# Mutations in a minibinder against a GIY-YIG nuclease family protein

The target was a GIY-YIG nuclease family protein from Pseudomonadota.

Target sequence: MTDWQQPWFVYLLECTSGRIYTGVTPVVDRRITQHVKGRGALFTKINRPTRLLAAKPFASQHEAMKIEKQVKKAGAVEKRTLAAIWASQHPLSPDAQALFNS

Starting minibinder: PSKKELEEARADMLIRQHAMNFNLTRRIVRKLKKQGVGVPYMKLVIAVLEVDKNELIKHFPKEKTEKLVKEIDEFIEELEEAIRAQ

Predicted structure:
Amino acid sequence: MTDWQQPWFVYLLECTSGRIYTGVTPVVDRRITQHVKGRGALFTKINRPTRLLAAKPFASQHEAMKIEKQVKKAGAVEKRTLAAIWASQHPLSPDAQALFNS
Amino acid sequence: PSKKELEEARADMLIRQHAMNFNLTRRIVRKLKKQGVGVPYMKLVIAVLEVDKNELIKHFPKEKTEKLVKEIDEFIEELEEAIRAQ
Repeated sequence: MTDWQQPWFVYLLECTSGRIYTGVTPVVDRRITQHVKGRGALFTKINRPTRLLAAKPFASQHEAMKIEKQVKKAGAVEKRTLAAIWASQHPLSPDAQALFNS
Repeated sequence: PSKKELEEARADMLIRQHAMNFNLTRRIVRKLKKQGVGVPYMKLVIAVLEVDKNELIKHFPKEKTEKLVKEIDEFIEELEEAIRAQ
């Protein structure tokens, strides 16, 4: 696991439409909670999030935002394929997935 | 153990984690490339690898990371060559 002083995560959420939301946050669980409660982003208000596909830590916000920009440009297939790799490298917490079952 | 020894052990562990993650990425992406994964995906992988490489360079001594950095650069070139062939 990365041991940065304050890592920033690029994360991908699957939404009800099958669409994928890409975001950046220093605290994944808190950000997911905001999305689930309809407070996260217009995209996830319209397309309710259903699960966390992946979250990869980066050393800084700048690096995370750079990657977020590239991931947002990618198609759904590319996003899902990347997410599968990231989830293998950075296993997702059961606690984070439970946030969607409220 | 001394403070210096603890810091060195932590650095070695983090570099090993980076190497394991890179090796997993390389293995999976080579498999997908064999199956015909397209240019947009390879470009995305390159972008992520460039950031991972730069984090190694910024945060660890060159002598501890130069082999891994070279392996990452070689794989990036492998992907760039595959992109050019399309």

All structures and effects on binding were computed from a structure prediction model's assessment of the interface, not measured.

## E55Q

In the binder's second helix, E55 lay against target W4, A59 and E63 and hydrogen-bonded to the A59 backbone. Changing it to glutamine greatly improved predicted binding, and this variant became the incumbent. Q55 kept the hydrogen bond and packed against target F58, A59 and E63, while binder H59 gained contact with A59. The neutral amide probably relieved repulsion from E63 while preserving a polar group of similar reach.

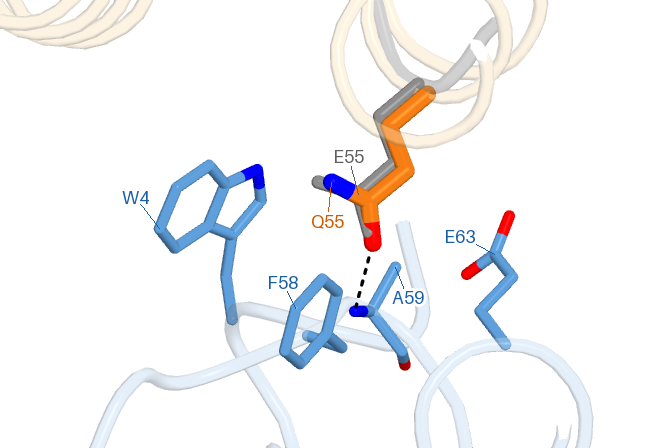
E55Q beside target W4, F58, A59 and E63, with the old side chain gray, the new one orange and target residues blue. Dashes in these pictures mark polar contacts in a single prediction; some don't hold up in repeat predictions, and the text doesn't count them.

## L44I/V51Q

Two hydrophobic residues of the second helix changed together: L44, which touched target Q70, V71, E78 and L82, and V51, which touched target F58, E63 and I67. Predicted affinity fell sharply, and the binder could not be placed reliably. Altered shape at 44 or a polar amide at 51 might have spoiled the packing, but the pair did not separate these effects.

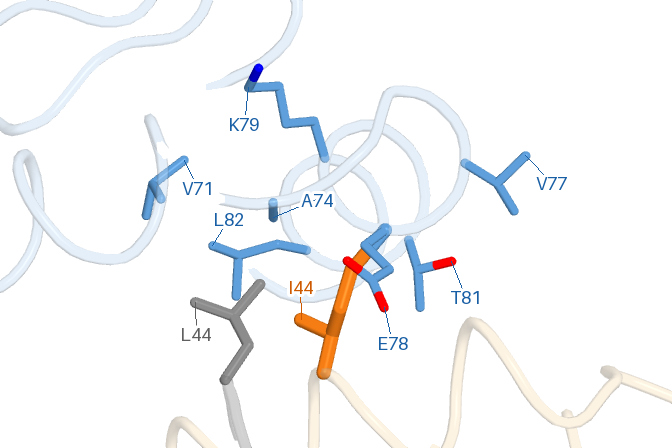
L44I in the double variant, with target residues including V71, E78 and L82.

## L44I

The incumbent's L44, seated against target Q70, V71, E78 and L82, was next changed alone. This variant scored far below the incumbent in the prediction. I44 lost E78, and farther along the helix binder V48 traded target W86 for K56, while Q55 lost target F58 and E63. Because the two side chains are isomers, the likely cause was shape: branching nearer the backbone may have unsettled the helix's fit.

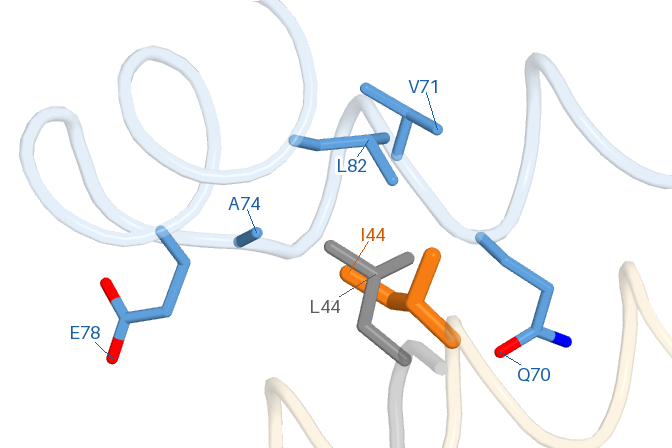
L44I alone, near target Q70, V71, E78 and L82.

## D52M

Binder D52, also in the second helix, formed a salt bridge with target K56. With methionine there, the design was predicted to bind much more weakly, and no dependable complex emerged. An uncharged side chain cannot pair with lysine in this way, suggesting that the bridge helped position the helix.

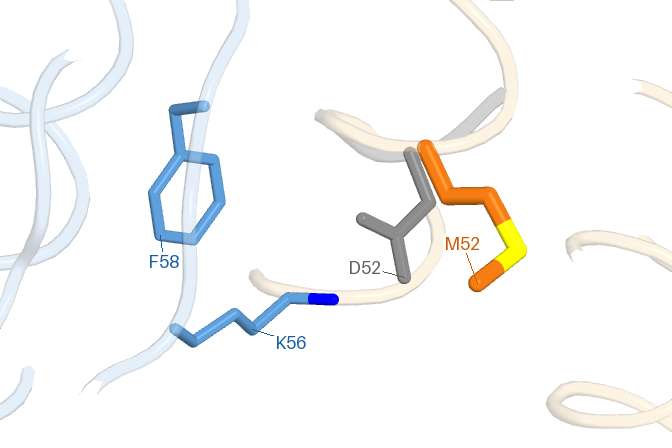
D52M laid onto the earlier design's pose, beside target K56 and F58.

## T25H/V48E

T25, in the binder's first helix, hydrogen-bonded to target Q89, and V48, in the second, rested on target I67 and W86. The double variant came out behind in the prediction. H25 met target I85, and E48 formed a salt bridge with target K56 and a hydrogen bond to W86, but left I67. Binder N21 also lost its backbone hydrogen bond to Q89. The new polar contacts may not have repaid the cost of putting a charge on a hydrophobic patch, although neither mutation was isolated.

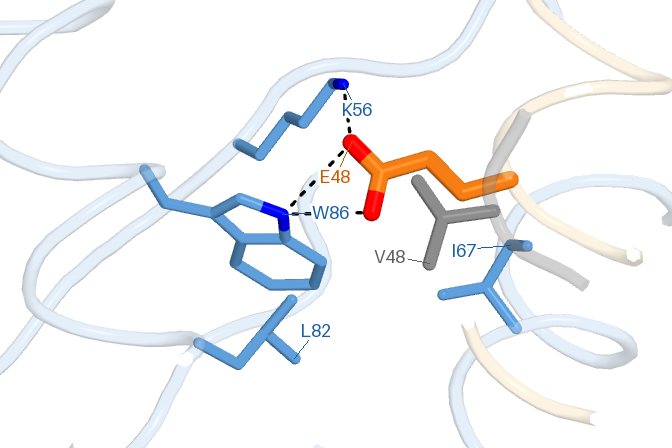
V48E among target K56, I67, L82 and W86.

## N21V

N21, in the first helix, touched target Q89 and made a backbone hydrogen bond to it. Valine reduced predicted binding. V21 still touched Q89, but the binder shifted, bringing its L24 onto target I85 and its I28 onto target T81, and the hydrogen bonds from positions 21 and 25 disappeared. Asparagine possibly favored a better seating of this helix.

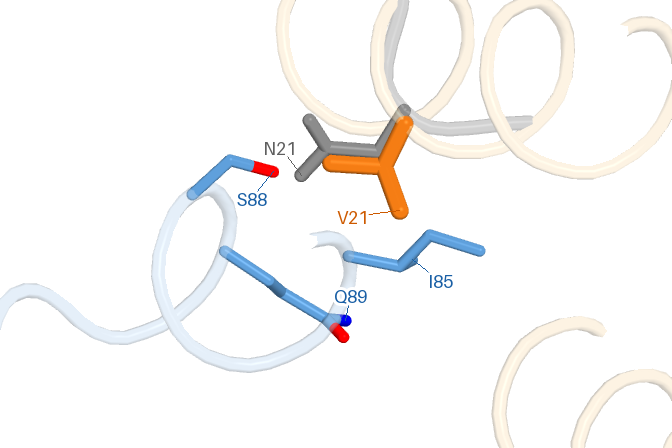
N21V near target I85, S88 and Q89, with the old binder laid onto the new pose.

## N21T/T25I

Binder N21 and T25, each hydrogen-bonded to target Q89, were replaced together. Predicted affinity dropped steeply, leaving no trustworthy binding mode. Disturbing both partners of Q89 was a plausible cause, but each mutation's share remained unknown.

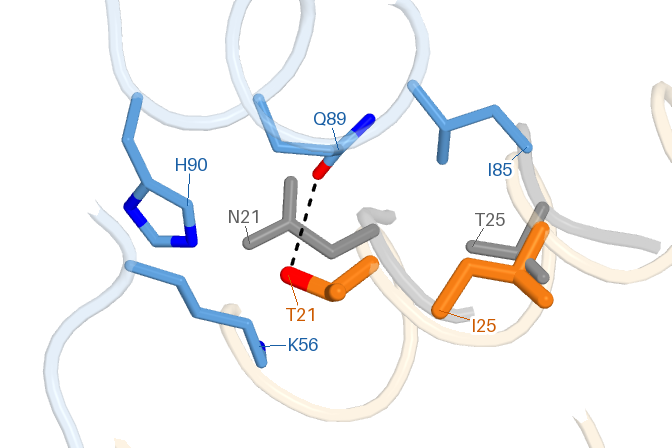
N21T/T25I with target K56, I85, Q89 and H90.

## L14E

L14, earlier in the first helix, only grazed target M1. The glutamate variant was predicted to bind more weakly than the incumbent. E14 made an equally marginal contact with target T2, so the contacts did not explain the loss.

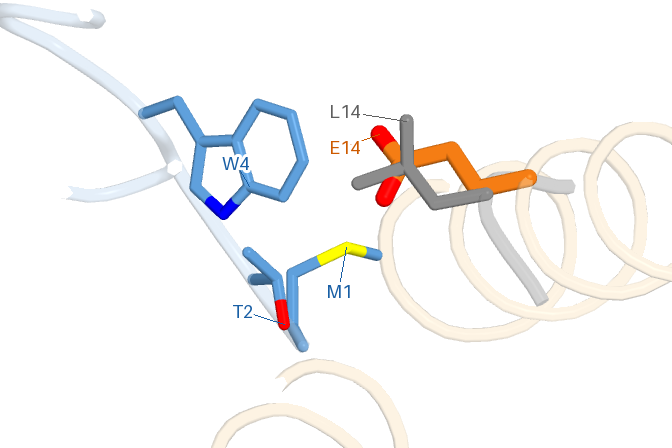
L14E near target M1, T2 and W4.

## Q55L

Leucine replaced the binder's Q55, which packed against target F58, A59 and E63 and hydrogen-bonded to the A59 backbone. Predicted binding was greatly reduced, and the binder's placement became uncertain. Leucine is neutral but its side chain cannot hydrogen-bond, so avoiding a negative charge here was apparently not enough.

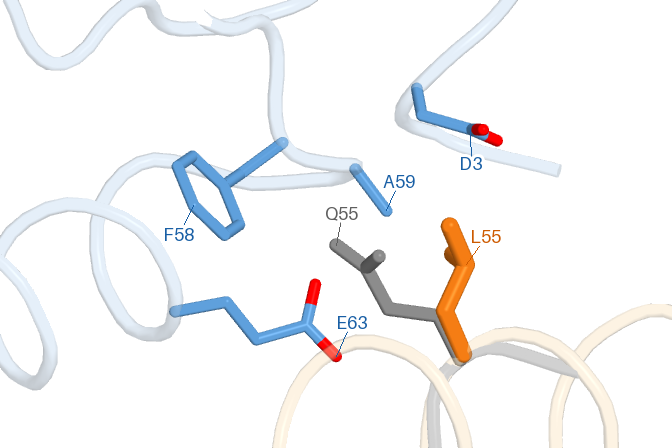
Q55L laid onto the earlier design's pose, near target F58, A59 and E63.

## V51R

Binder V51, nestled against target F58, E63 and I67, became arginine. The variant fell far behind in the prediction and gave no reliable pose. Although E63 offered an opposite charge, the mostly hydrophobic site probably could not accommodate so long and polar a side chain.

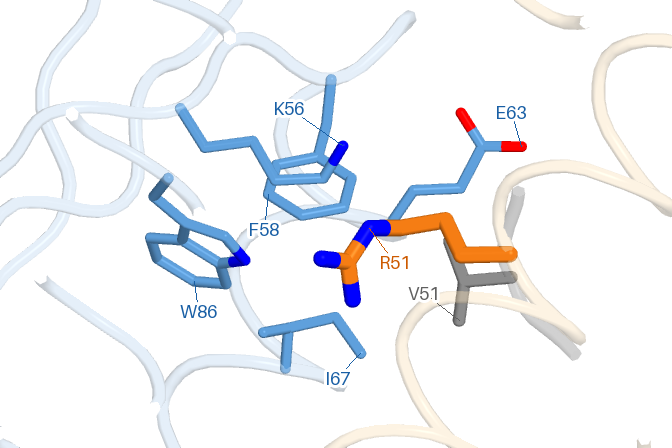
V51R laid onto the earlier design's pose, with target residues including F58, E63 and I67.

## Y41D/A47G

In the second helix, Y41 lay across target E78, T81 and L82, while A47 brushed target I67 and Q70. Mutating both caused a large fall in predicted affinity, with no credible docking. Aspartate may have repelled E78, and glycine may have loosened the helix.

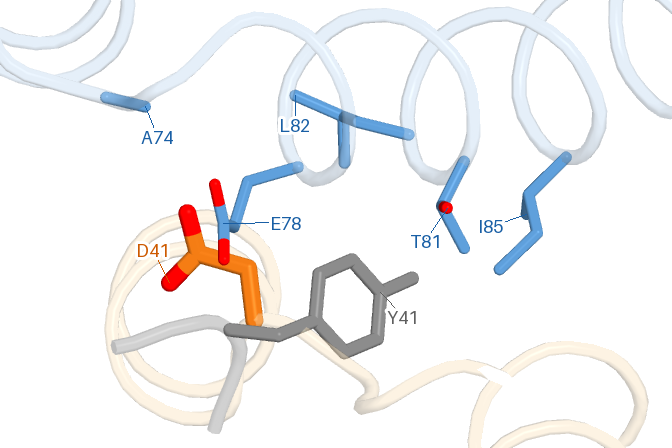
Y41D laid onto the earlier design's pose, near target E78, T81 and L82.

## Q55R

Arginine was tried in place of Q55, the binder's link to the target A59 backbone and neighbor of F58 and E63. Much weaker binding was predicted. The pose shifted, R55 ended up near the like-charged target K56, and the hydrogen bond was gone. Arginine's length and charge seemed ill suited to a site that accepted a neutral amide.

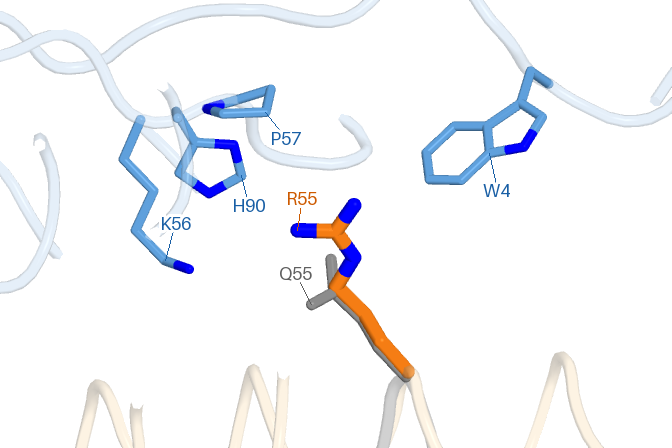
Q55R near target W4, K56, P57 and H90, with the old binder laid onto the new pose.

## T25L/P40Y

This variant changed T25, hydrogen-bonded to target Q89, and P40, which met target E78 from the start of the second helix. Predicted binding was essentially unchanged, and the incumbent stayed. L25 packed against target I85, Y40 only skimmed E78, and binder V48 lost target W86. New hydrophobic contact may have offset the losses.

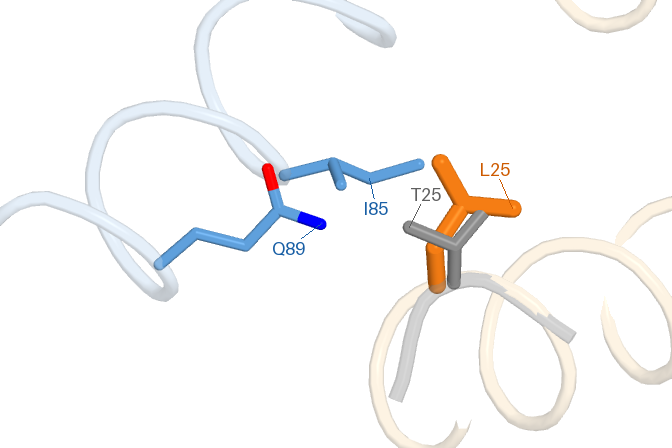
T25L beside target I85 and Q89.

## T25W

Binder T25, the partner of target Q89, was then changed alone to tryptophan. The variant came out about level in the prediction and was not adopted. W25 lay on target L82 and I85, suggesting that this position had room for bulk and could exchange its hydrogen bond for nonpolar packing.

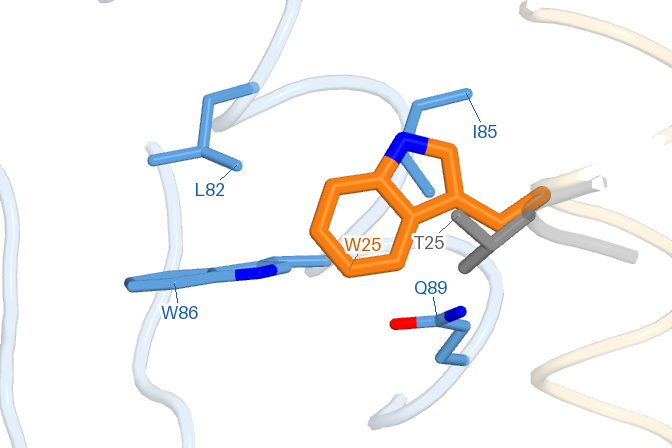
T25W with target L82, I85, W86 and Q89.

## F60N

F60, in a binder loop, leaned on target W4. With asparagine there, predicted affinity held roughly steady, and the incumbent was retained. N60 made no persistent target contact, so the aromatic pairing appeared dispensable.

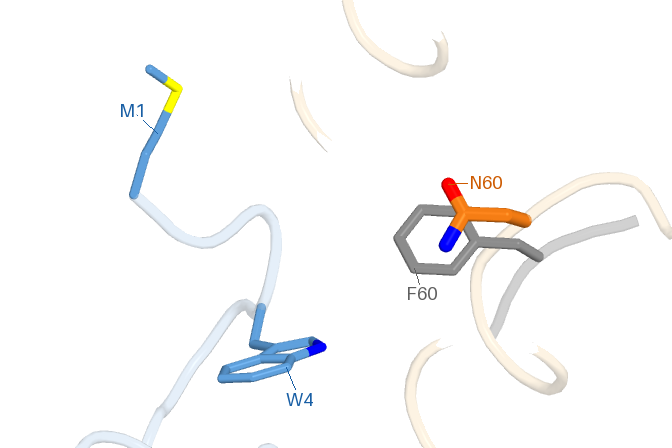
F60N near target M1 and W4.

## V48F/V51M

Two binder valines were enlarged: V48, against target I67 and W86, and V51, against target F58, E63 and I67. The prediction put this variant far below the incumbent and did not settle on a pose. Both replacements were hydrophobic, which pointed to crowding at one or both sites.

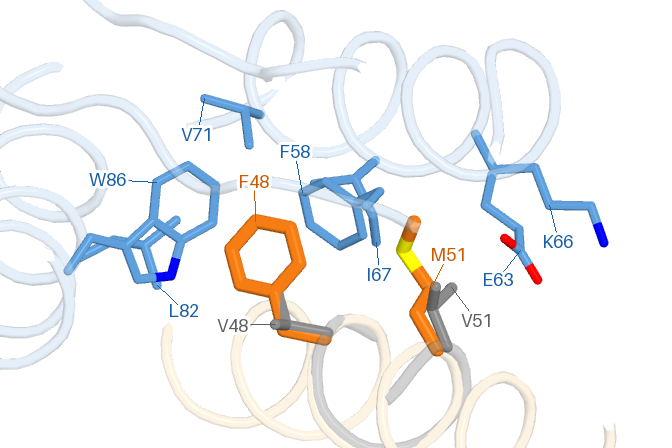
V48F/V51M laid onto the earlier design's pose, with target residues including F58, E63, I67 and W86.

## A19K/Y41E

A19, in the first helix, had no lasting target contact, whereas Y41 touched target E78, T81 and L82. Predicted binding was severely reduced, and no convincing complex formed. As with Y41D, an acid near E78 was the likely problem, though both acidic replacements came with a second mutation.

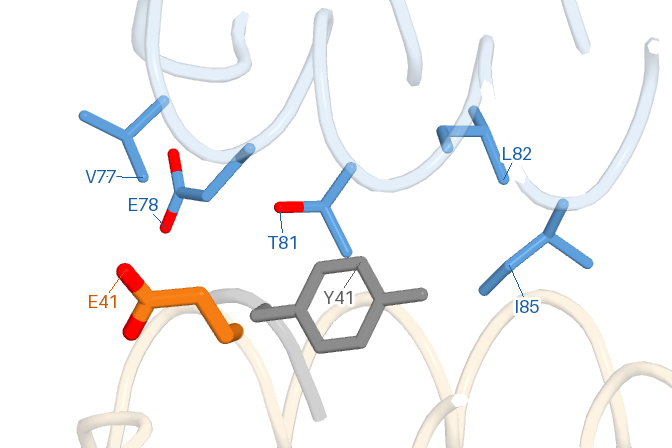
Y41E with target residues including E78, T81 and L82.

## F60I

Isoleucine replaced the loop residue F60, which touched target W4. Predicted affinity fell. I60 had no stable target contact, but neither did the tolerated N60, so contacts did not account for the difference. A β-branched residue may have suited the loop less well.

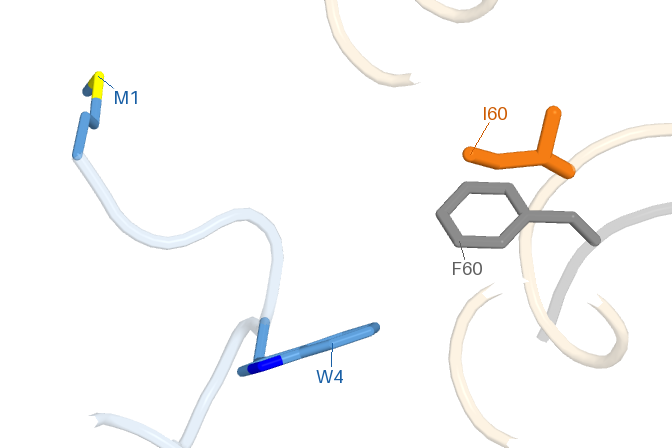
F60I near target M1 and W4.

## H18R/Y41L

H18, in the first helix, just reached target W4, and Y41 covered target E78, T81 and L82. The double variant was predicted to bind more tightly and became the incumbent. R18 packed against W4, while L41 kept E78 and T81 but gave up L82. Arginine can lie favorably along an indole ring, and leucine offers packing without a charge beside E78. Either or both could have produced the gain.

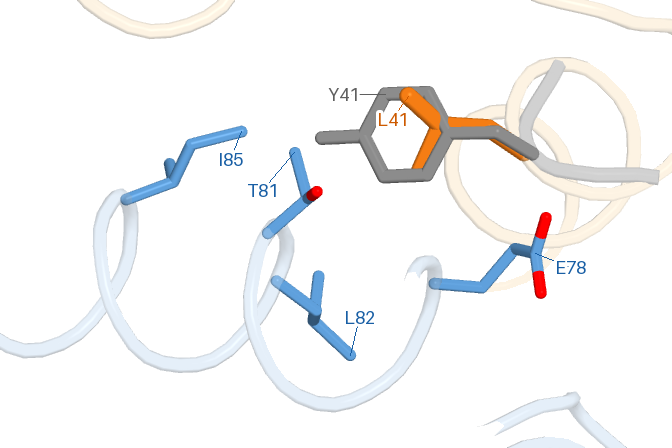
Y41L beside target E78, T81, L82 and I85.

## H18R/Y41L/E55Q

The best design carried these three mutations and came out far ahead of the starting minibinder in the prediction, with a confidently modelled interface.

Final sequence: PSKKELEEARADMLIRQRAMNFNLTRRIVRKLKKQGVGVPLMKLVIAVLEVDKNQLIKHFPKEKTEKLVKEIDEFIEELEEAIRAQ

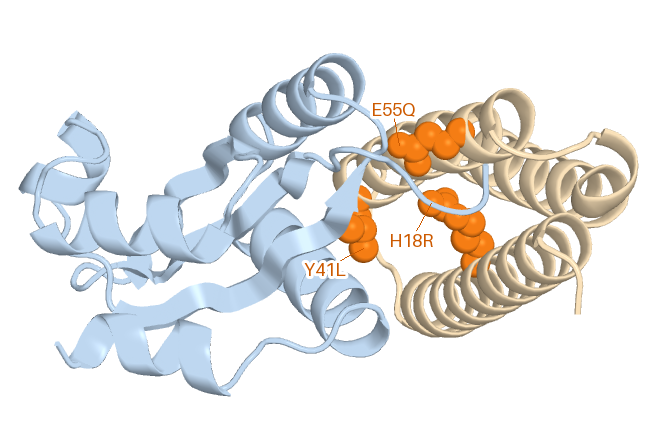
The whole final complex, with the target pale blue, the binder pale orange and the H18R/Y41L/E55Q side chains as orange spheres.

## What the predictions favored

The binder's second helix carried most of the interface. The predictions favored leucine at 44, against target V71 and L82, and small hydrophobic residues at 48 and 51, against the target patch of F58, I67 and W86. Variants with larger or more polar residues at 48 or 51 fell behind, as did isoleucine at 44. Beside this core, they favored aspartate at 52, paired with target K56, and glutamine at 55, which bonded to the target A59 backbone without repelling E63. Methionine at 52 and glutamate, leucine or arginine at 55 were choices to avoid.

Near target E78, binder position 41 accepted tyrosine or leucine, while both variants with an acid there fared badly. Leucine at 41 was favored jointly with arginine at 18, against target W4. Elsewhere in the first helix, the predictions favored keeping L14, and N21 beside target Q89. Binder position 25 tolerated a large nonpolar side chain, and position 60 tolerated asparagine but not isoleucine, although neither site yielded a predicted gain.